Designing a nanobody against CsgH

How does a protein grip a surface where oily side chains lie among polar groups and exposed backbone? It has to cover the former without leaving the latter short of hydrogen bonds. That is the problem at this site of strands and loops on CsgH, a curli-like amyloid fiber formation chaperone from Noviherbaspirillum. All structures and binding outcomes here are computed, not measured.

Target sequence: MTMTPDADLQVWLDTHANQGQMRIIPYVKSMKDVLLEFRMQVVQQGRGGSSRVSQQGQVHVPAAQAMPLAQVKVGMTDRESCSVELSLRKDGVDAGVYRFDCQEPGRTH

Starting nanobody: QVQLQESGGGLVQPGGSLRLSCAASGRISKKNDGSWFRQAPGKEREFVAVAFPDENRDFYADSVQGRFTVSRDDAKNTVYLQMNSLKPEDTAVYYCAITVPARRREMKIYWGQGTQVTVSA

Residues are numbered sequentially along each chain, not by an antibody scheme. At the outset, the binder's CDR1 meets target His60, its CDR2 lies over target Val59, Met67 and Pro68, and its CDR3 reaches target Asp33 and Pro62. Every trial mutates the template, the best binder so far.

Trial 1. In CDR3, binder Arg105 rests against target Asp91, and binder Ile109 against target Asp33 and Pro62. What happens with Arg105 to Lys and Ile109 to Gly?

Result: Predicted binding is greatly reduced, and no reliable pose emerges. Lysine keeps the charge while glycine removes a whole side chain, so position 109 is the likelier cause, though neither mutation is isolated.

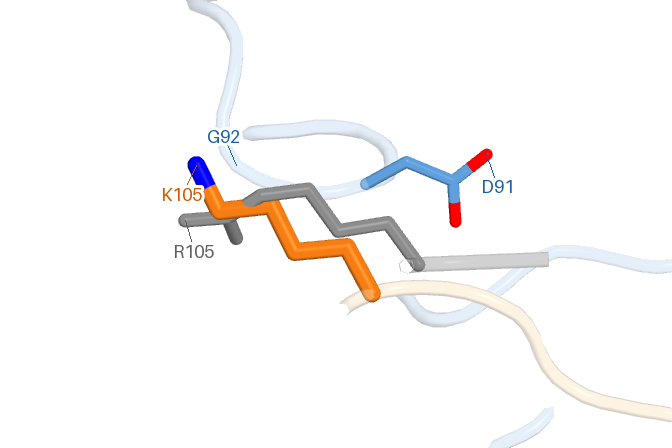
Arg105 to Lys, overlaid on the template's pose, with the old side chain gray, the new one orange, and target Asp91 and Gly92 blue. Each close-up shows one of several predicted models, with close polar atoms joined by dashes; the description keeps to bonds found in a majority of the models.

Trial 2. The ring of binder Phe52, in CDR2, lies on target Val59. What does Phe52 to Ala do?

Result: This mutation alone sharply reduces predicted binding. The binder cannot be placed with confidence, probably because a methyl group cannot cover the valine as the ring does.

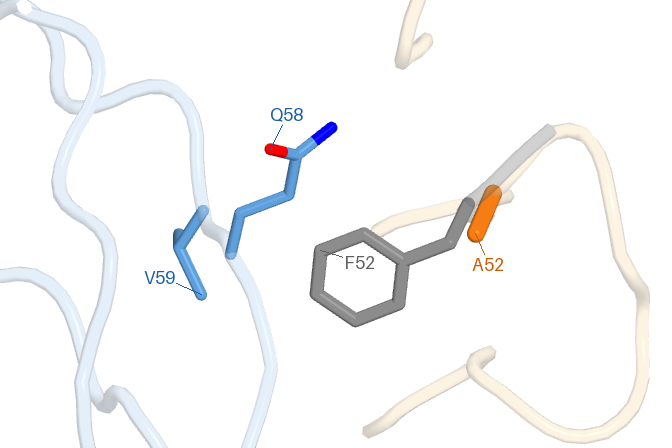
Phe52 to Ala, overlaid on the template's pose beside target Gln58 and Val59.

Trial 3. Binder Asp33, in CDR1, hydrogen-bonds to the backbone and side chain of target His60. What if Asp33 to Asn is paired with Arg105 to Ser, next to target Asp91?

Result: Predicted binding is essentially unchanged, and the template stays. Asn33 keeps the backbone bond, binder Thr99 gains a hydrogen bond to target His60, and Ser105 makes no lasting contact. The mutations may both be neutral, or they may cancel.

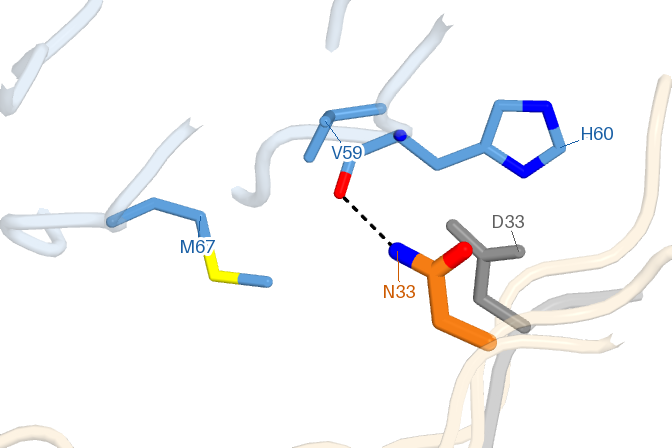
Asp33 to Asn, with target Val59, His60 and Met67.

Trial 4. What, then, of Asp33 to Asn alone, facing the same target histidine?

Result: Predicted binding is improved, and this becomes the template. Asn33 lies against target His60 and bonds to its backbone. A neutral amide is plausibly cheaper to bury than a carboxylate, and the comparison suggests that losing Arg105 offsets this gain in trial 3.

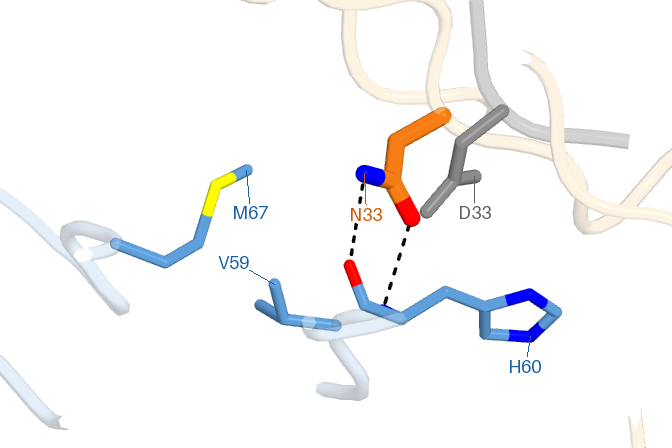
Asp33 to Asn on its own, with target Val59, His60 and Met67.

Trial 5. Binder Ser35, in CDR1, grazes target Met67, while binder Phe52 covers target Val59. How do Ser35 to Asn and Phe52 to Leu fare?

Result: The pair reduces predicted binding. Both new residues keep the old partners, but binder Phe59 trades target Ile25 for Leu69 and Ala70, and binder Trp111 leaves target Pro62. Either mutation could be unsettling the surrounding fit.

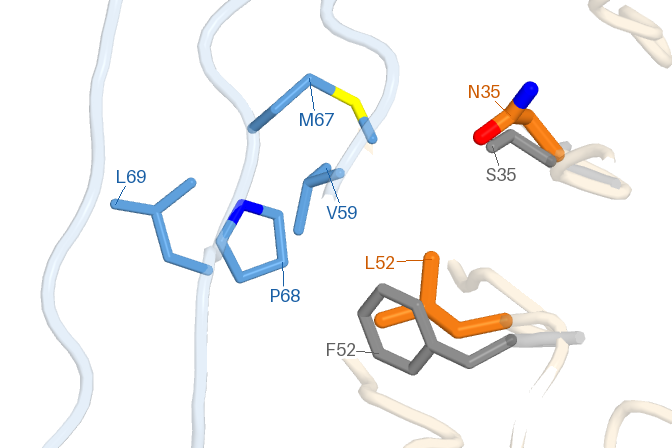
Phe52 to Leu and Ser35 to Asn, near target Val59 and Met67.

Trial 6. Consider again binder Phe52, on target Val59, and binder Ile109, on target Asp33, Val61 and Pro62. What follows from Phe52 to Met with Ile109 to Glu?

Result: Predicted binding is strongly reduced, with no dependable pose. Glutamate may be repelled by target Asp33, and flexible methionine may be a poor substitute for a flat ring.

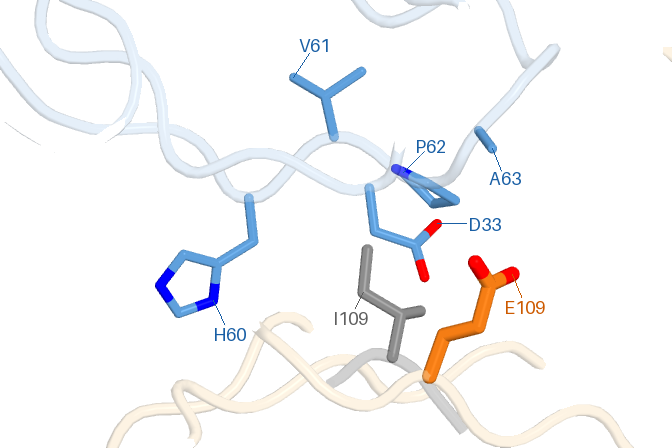
Ile109 to Glu, with target Asp33, Val61 and Pro62.

Trial 7. In CDR2, Val50 contacts target Met67, Arg57 brushes target Gln55, and Phe59 meets target Ile25, Pro68 and Gln71. What do you expect from Val50 to Thr, Arg57 to Gln and Phe59 to Tyr?

Result: Together they greatly reduce predicted binding and leave the pose uncertain. Adding hydroxyls to largely nonpolar contacts could be costly, although the lost charge may also matter.

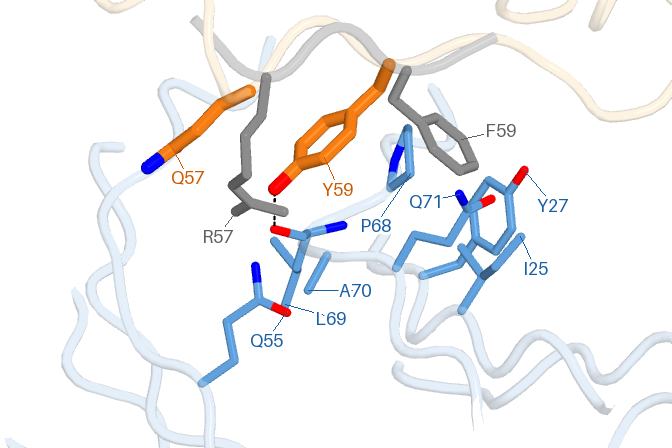
Phe59 to Tyr and Arg57 to Gln, with target Ile25, Gln55, Pro68 and Gln71.

Trial 8. Binder Lys31, in CDR1, skims target Gln58 and His60, and binder Ile109 sits on target Asp33, Val61 and Pro62. What about Lys31 to Thr with Ile109 to Lys?

Result: Predicted binding is far lower, and no trustworthy complex forms in the model. Lysine might have paired with target Asp33, yet variants with either charge at 109 do badly. This hints at a need for nonpolar bulk, though each carries another mutation.

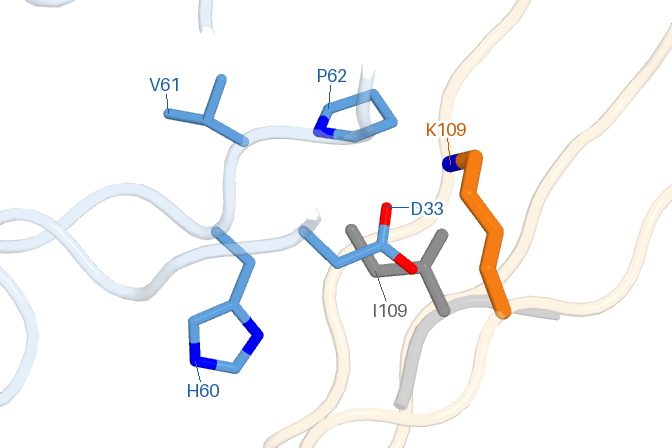
Ile109 to Lys, with target Asp33, Val61 and Pro62.

Trial 9. Binder Thr99, in CDR3, touches target His60 and hydrogen-bonds to it. What does Thr99 to His bring?

Result: It brings a large reduction in predicted binding, without a settled pose. An imidazole ring is probably too bulky for the space where threonine places its hydroxyl.

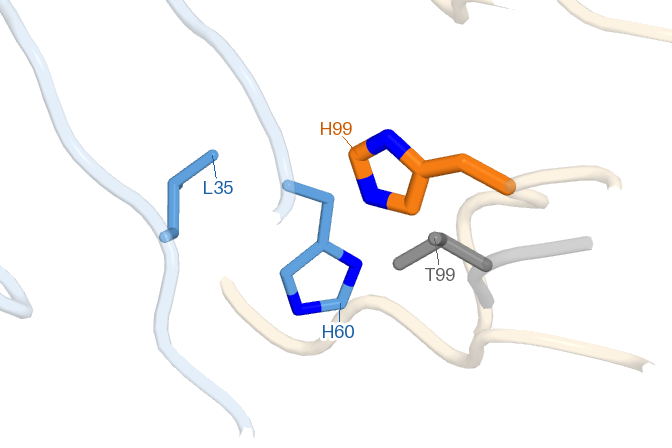
Thr99 to His, with target Leu35 and His60.

Trial 10. Binder Ser35 only just reaches target Met67, and binder Phe59 lies against target Ile25, Pro68 and Gln71. How does the design respond to Ser35 to Pro and Phe59 to Leu?

Result: Predicted binding is greatly improved, and both mutations enter the template. Pro35 presses on target Met67, and Leu59 fits against target Pro68, Ala70 and Gln71. Binder Ile109 gains contact with target His60 and a backbone hydrogen bond to target Asp33, while binder Met107 loses target Leu35. Closer nonpolar packing is a likely explanation, but this trial cannot divide the credit.

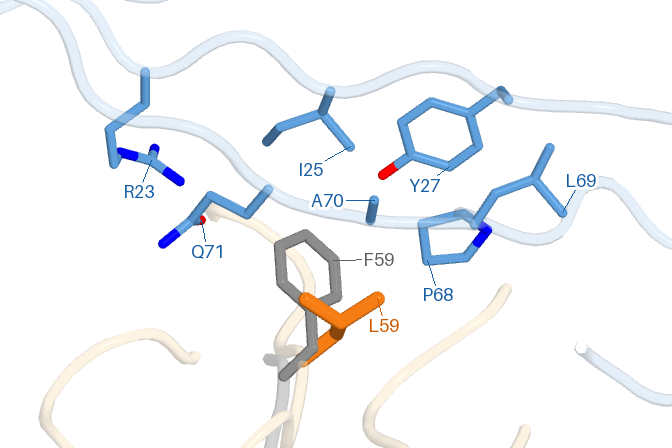
Phe59 to Leu, with target Ile25, Pro68, Ala70 and Gln71.

Trial 11. Binder Asn32, in CDR1, makes glancing contact with target His60. Does Asn32 to Ser matter?

Result: Predicted binding is about the same, so the template is kept. Ser32 has no persistent partner, suggesting that this side chain contributes little.

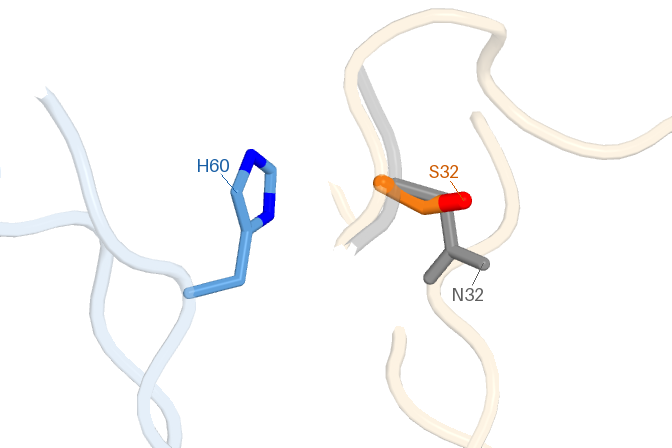
Asn32 to Ser, beside target His60.

Trial 12. Binder Lys31 now has a backbone hydrogen bond with target His60, binder Asn32 grazes that histidine, and binder Gly34 has no regular target contact. What comes of Lys31 to Ser, Asn32 to Ser and Gly34 to Ala?

Result: The combination improves predicted binding, and all three are carried forward. Ser31 only brushes target His60, while Ser32 and Ala34 hold no stable contact. Binder Leu59 adds target Leu69, but binder Ile109 loses its gains from trial 10. These contacts do not readily explain the improvement.

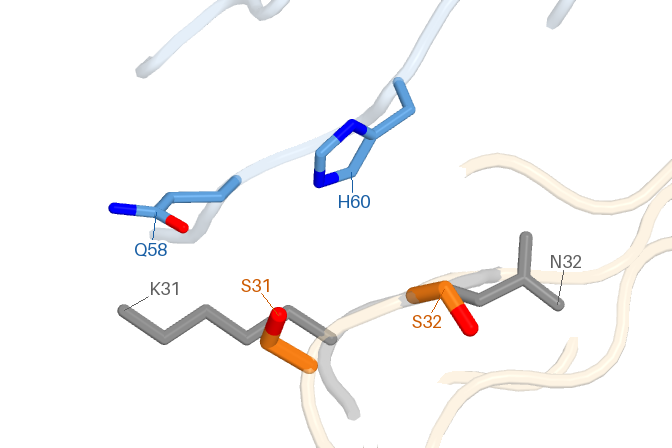
Lys31 to Ser and Asn32 to Ser, with target Gln58 and His60.

Trial 13. Binder Phe52 covers target Val59, and binder Leu59 lies along target Pro68 through Gln71. What happens with Phe52 to Met and Leu59 to Asp?

Result: Predicted binding is much reduced, and the binder docks differently. Met52 now meets target Gln10, Trp12 and Lys29, while Asp59 touches target Lys29 and hydrogen-bonds to the backbone of target Ala66. A carboxylate presumably suits the original patch poorly, and losing the ring may compound that.

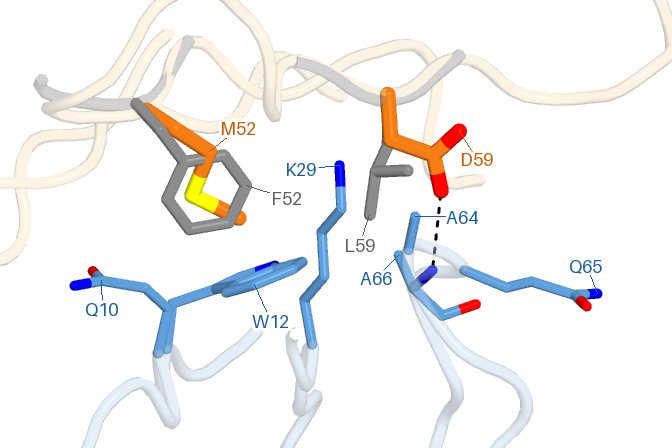
Leu59 to Asp and Phe52 to Met, with the old binder overlaid on the new pose near target Gln10, Trp12, Lys29 and Ala66.

Trial 14. With binder Leu59 still along target Pro68 through Gln71, what does the reversal Leu59 to Phe do?

Result: Predicted binding is reduced. The ring regains target Ile25 and keeps Pro68 and Gln71, but gives up Leu69 and Ala70. This isolates a benefit of leucine, whose branched shape seems to follow this stretch better.

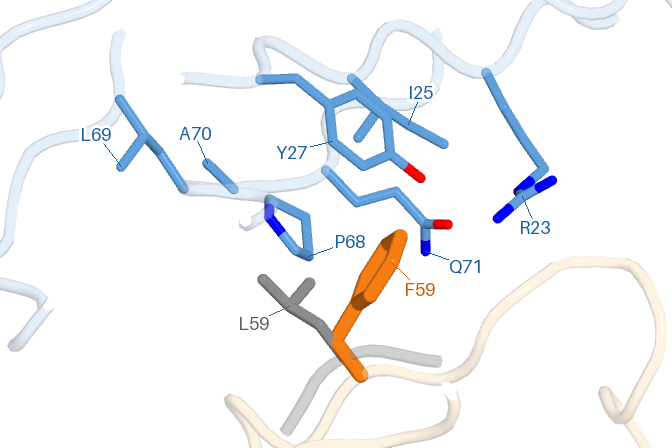
Leu59 to Phe, with target Ile25 and Pro68 through Gln71.

Trial 15. Binder Asn33 nestles against target His60 and bonds to its backbone. How does Asn33 to Arg compare?

Result: Predicted binding is severely reduced. Arg33 merely skims target Gln58, and binder Arg57 loses its hydrogen bond to that residue's backbone. Arginine is probably too long to reproduce the amide's close approach.

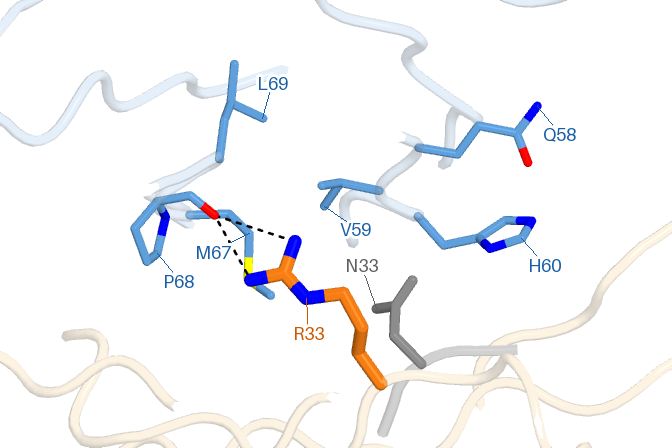
Asn33 to Arg, with target Gln58, Val59 and His60.

Trial 16. Binder Leu59 contacts target Pro68 through Gln71. In CDR3, Met107 contacts target Asp33, Val34 and His60, and Ile109 contacts target Asp33 and Pro62. What of Leu59 to Met, Met107 to His and Ile109 to His?

Result: No convincing pose appears, and predicted binding is greatly reduced. Polar rings may replace the CDR3's nonpolar side chains poorly, though Met59 could share the blame.

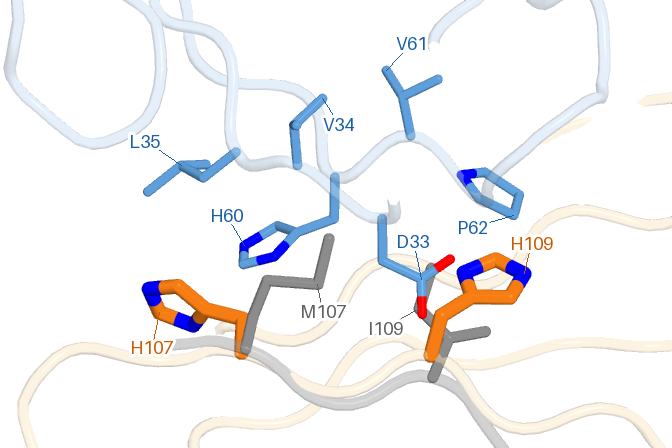
Met107 to His and Ile109 to His, overlaid on the template's pose near target Asp33, Val34, His60 and Pro62.

Trial 17. Binder Pro35 and Val50 both lean on target Met67, and binder Met107 on target Asp33, Val34 and His60. What follows from Pro35 to Glu, Val50 to Gly and Met107 to Phe?

Result: The set sharply reduces predicted binding, leaving the placement unresolved. A new charge and a cavity beside target Met67 are plausible causes, and the effect of Phe107 cannot be separated from them.

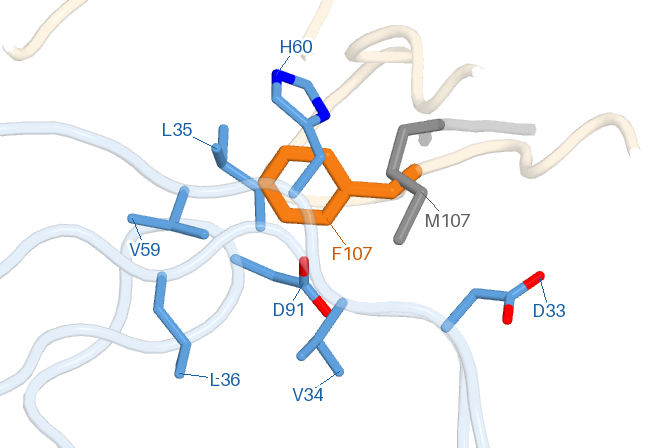
Met107 to Phe, overlaid on the template's pose near target Asp33, Val34 and His60.

Trial 18. Return to binder Asn33 and its bond to the backbone of target His60. What does Asn33 to Phe do?

Result: Predicted binding is heavily reduced, and the pose shifts. Phe33 lies on target Val59 and His60, but its ring cannot make the hydrogen bond. Binder Arg57, Leu59 and Ile109 lose their links to target Gln58, Leu69 and Pro62, respectively. As with arginine, the likely lesson is that this position needs a compact hydrogen-bonding group.

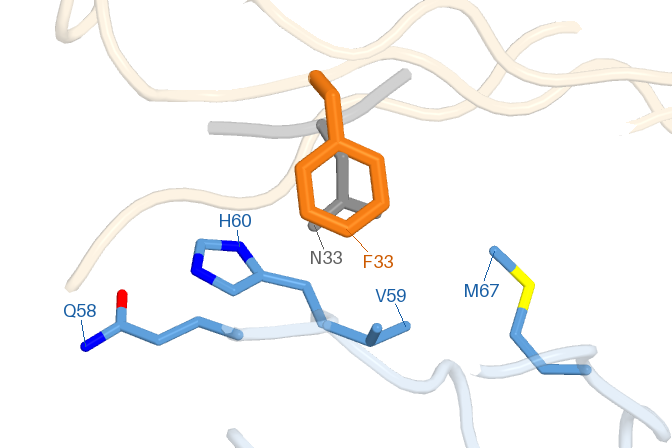
Asn33 to Phe, with target Gln58, Val59, His60 and Met67.

The best design overall is the template from trial 12, with a confidently modelled interface and predicted binding greatly improved over the start. It carries Lys31 to Ser, Asn32 to Ser, Asp33 to Asn, Gly34 to Ala, Ser35 to Pro and Phe59 to Leu.

Final sequence: QVQLQESGGGLVQPGGSLRLSCAASGRISKSSNAPWFRQAPGKEREFVAVAFPDENRDLYADSVQGRFTVSRDDAKNTVYLQMNSLKPEDTAVYYCAITVPARRREMKIYWGQGTQVTVSA

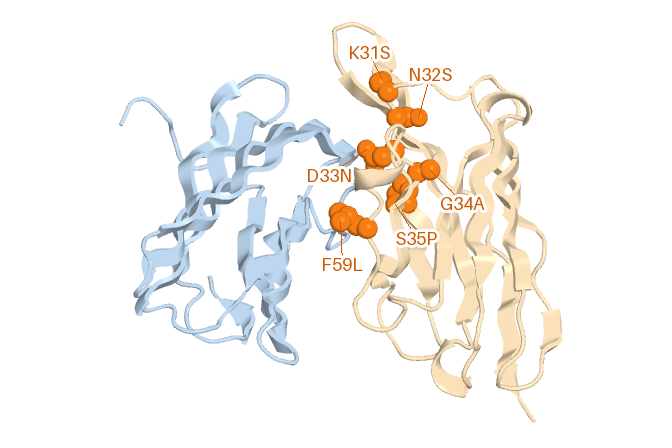
The final complex, with the target pale blue, the binder pale orange, and side chains that differ from the start as orange spheres.

So what does this target want? Around target His60, the predictions favor compact polar residues, namely binder Asn33 and Thr99. They favor the aromatic ring of binder Phe52 over target Val59, and leucine at binder position 59 along target Pro68 through Gln71. Less directly, since the evidence comes from combined mutations, they favor nonpolar binder Pro35 and Val50 on target Met67, with Met107 and Ile109 retained in CDR3. The binder's framework adds untested contacts, including Phe37, Phe47 and Trp111 against the target's loop from Pro62 to Pro68, and a salt bridge from Asp62 to target Arg23.

The predictions argue against bulky residues at binder positions 33 and 99, against cutting back the side chain at 52 and, more tentatively, against putting charges, polar groups or glycine into the nonpolar contacts.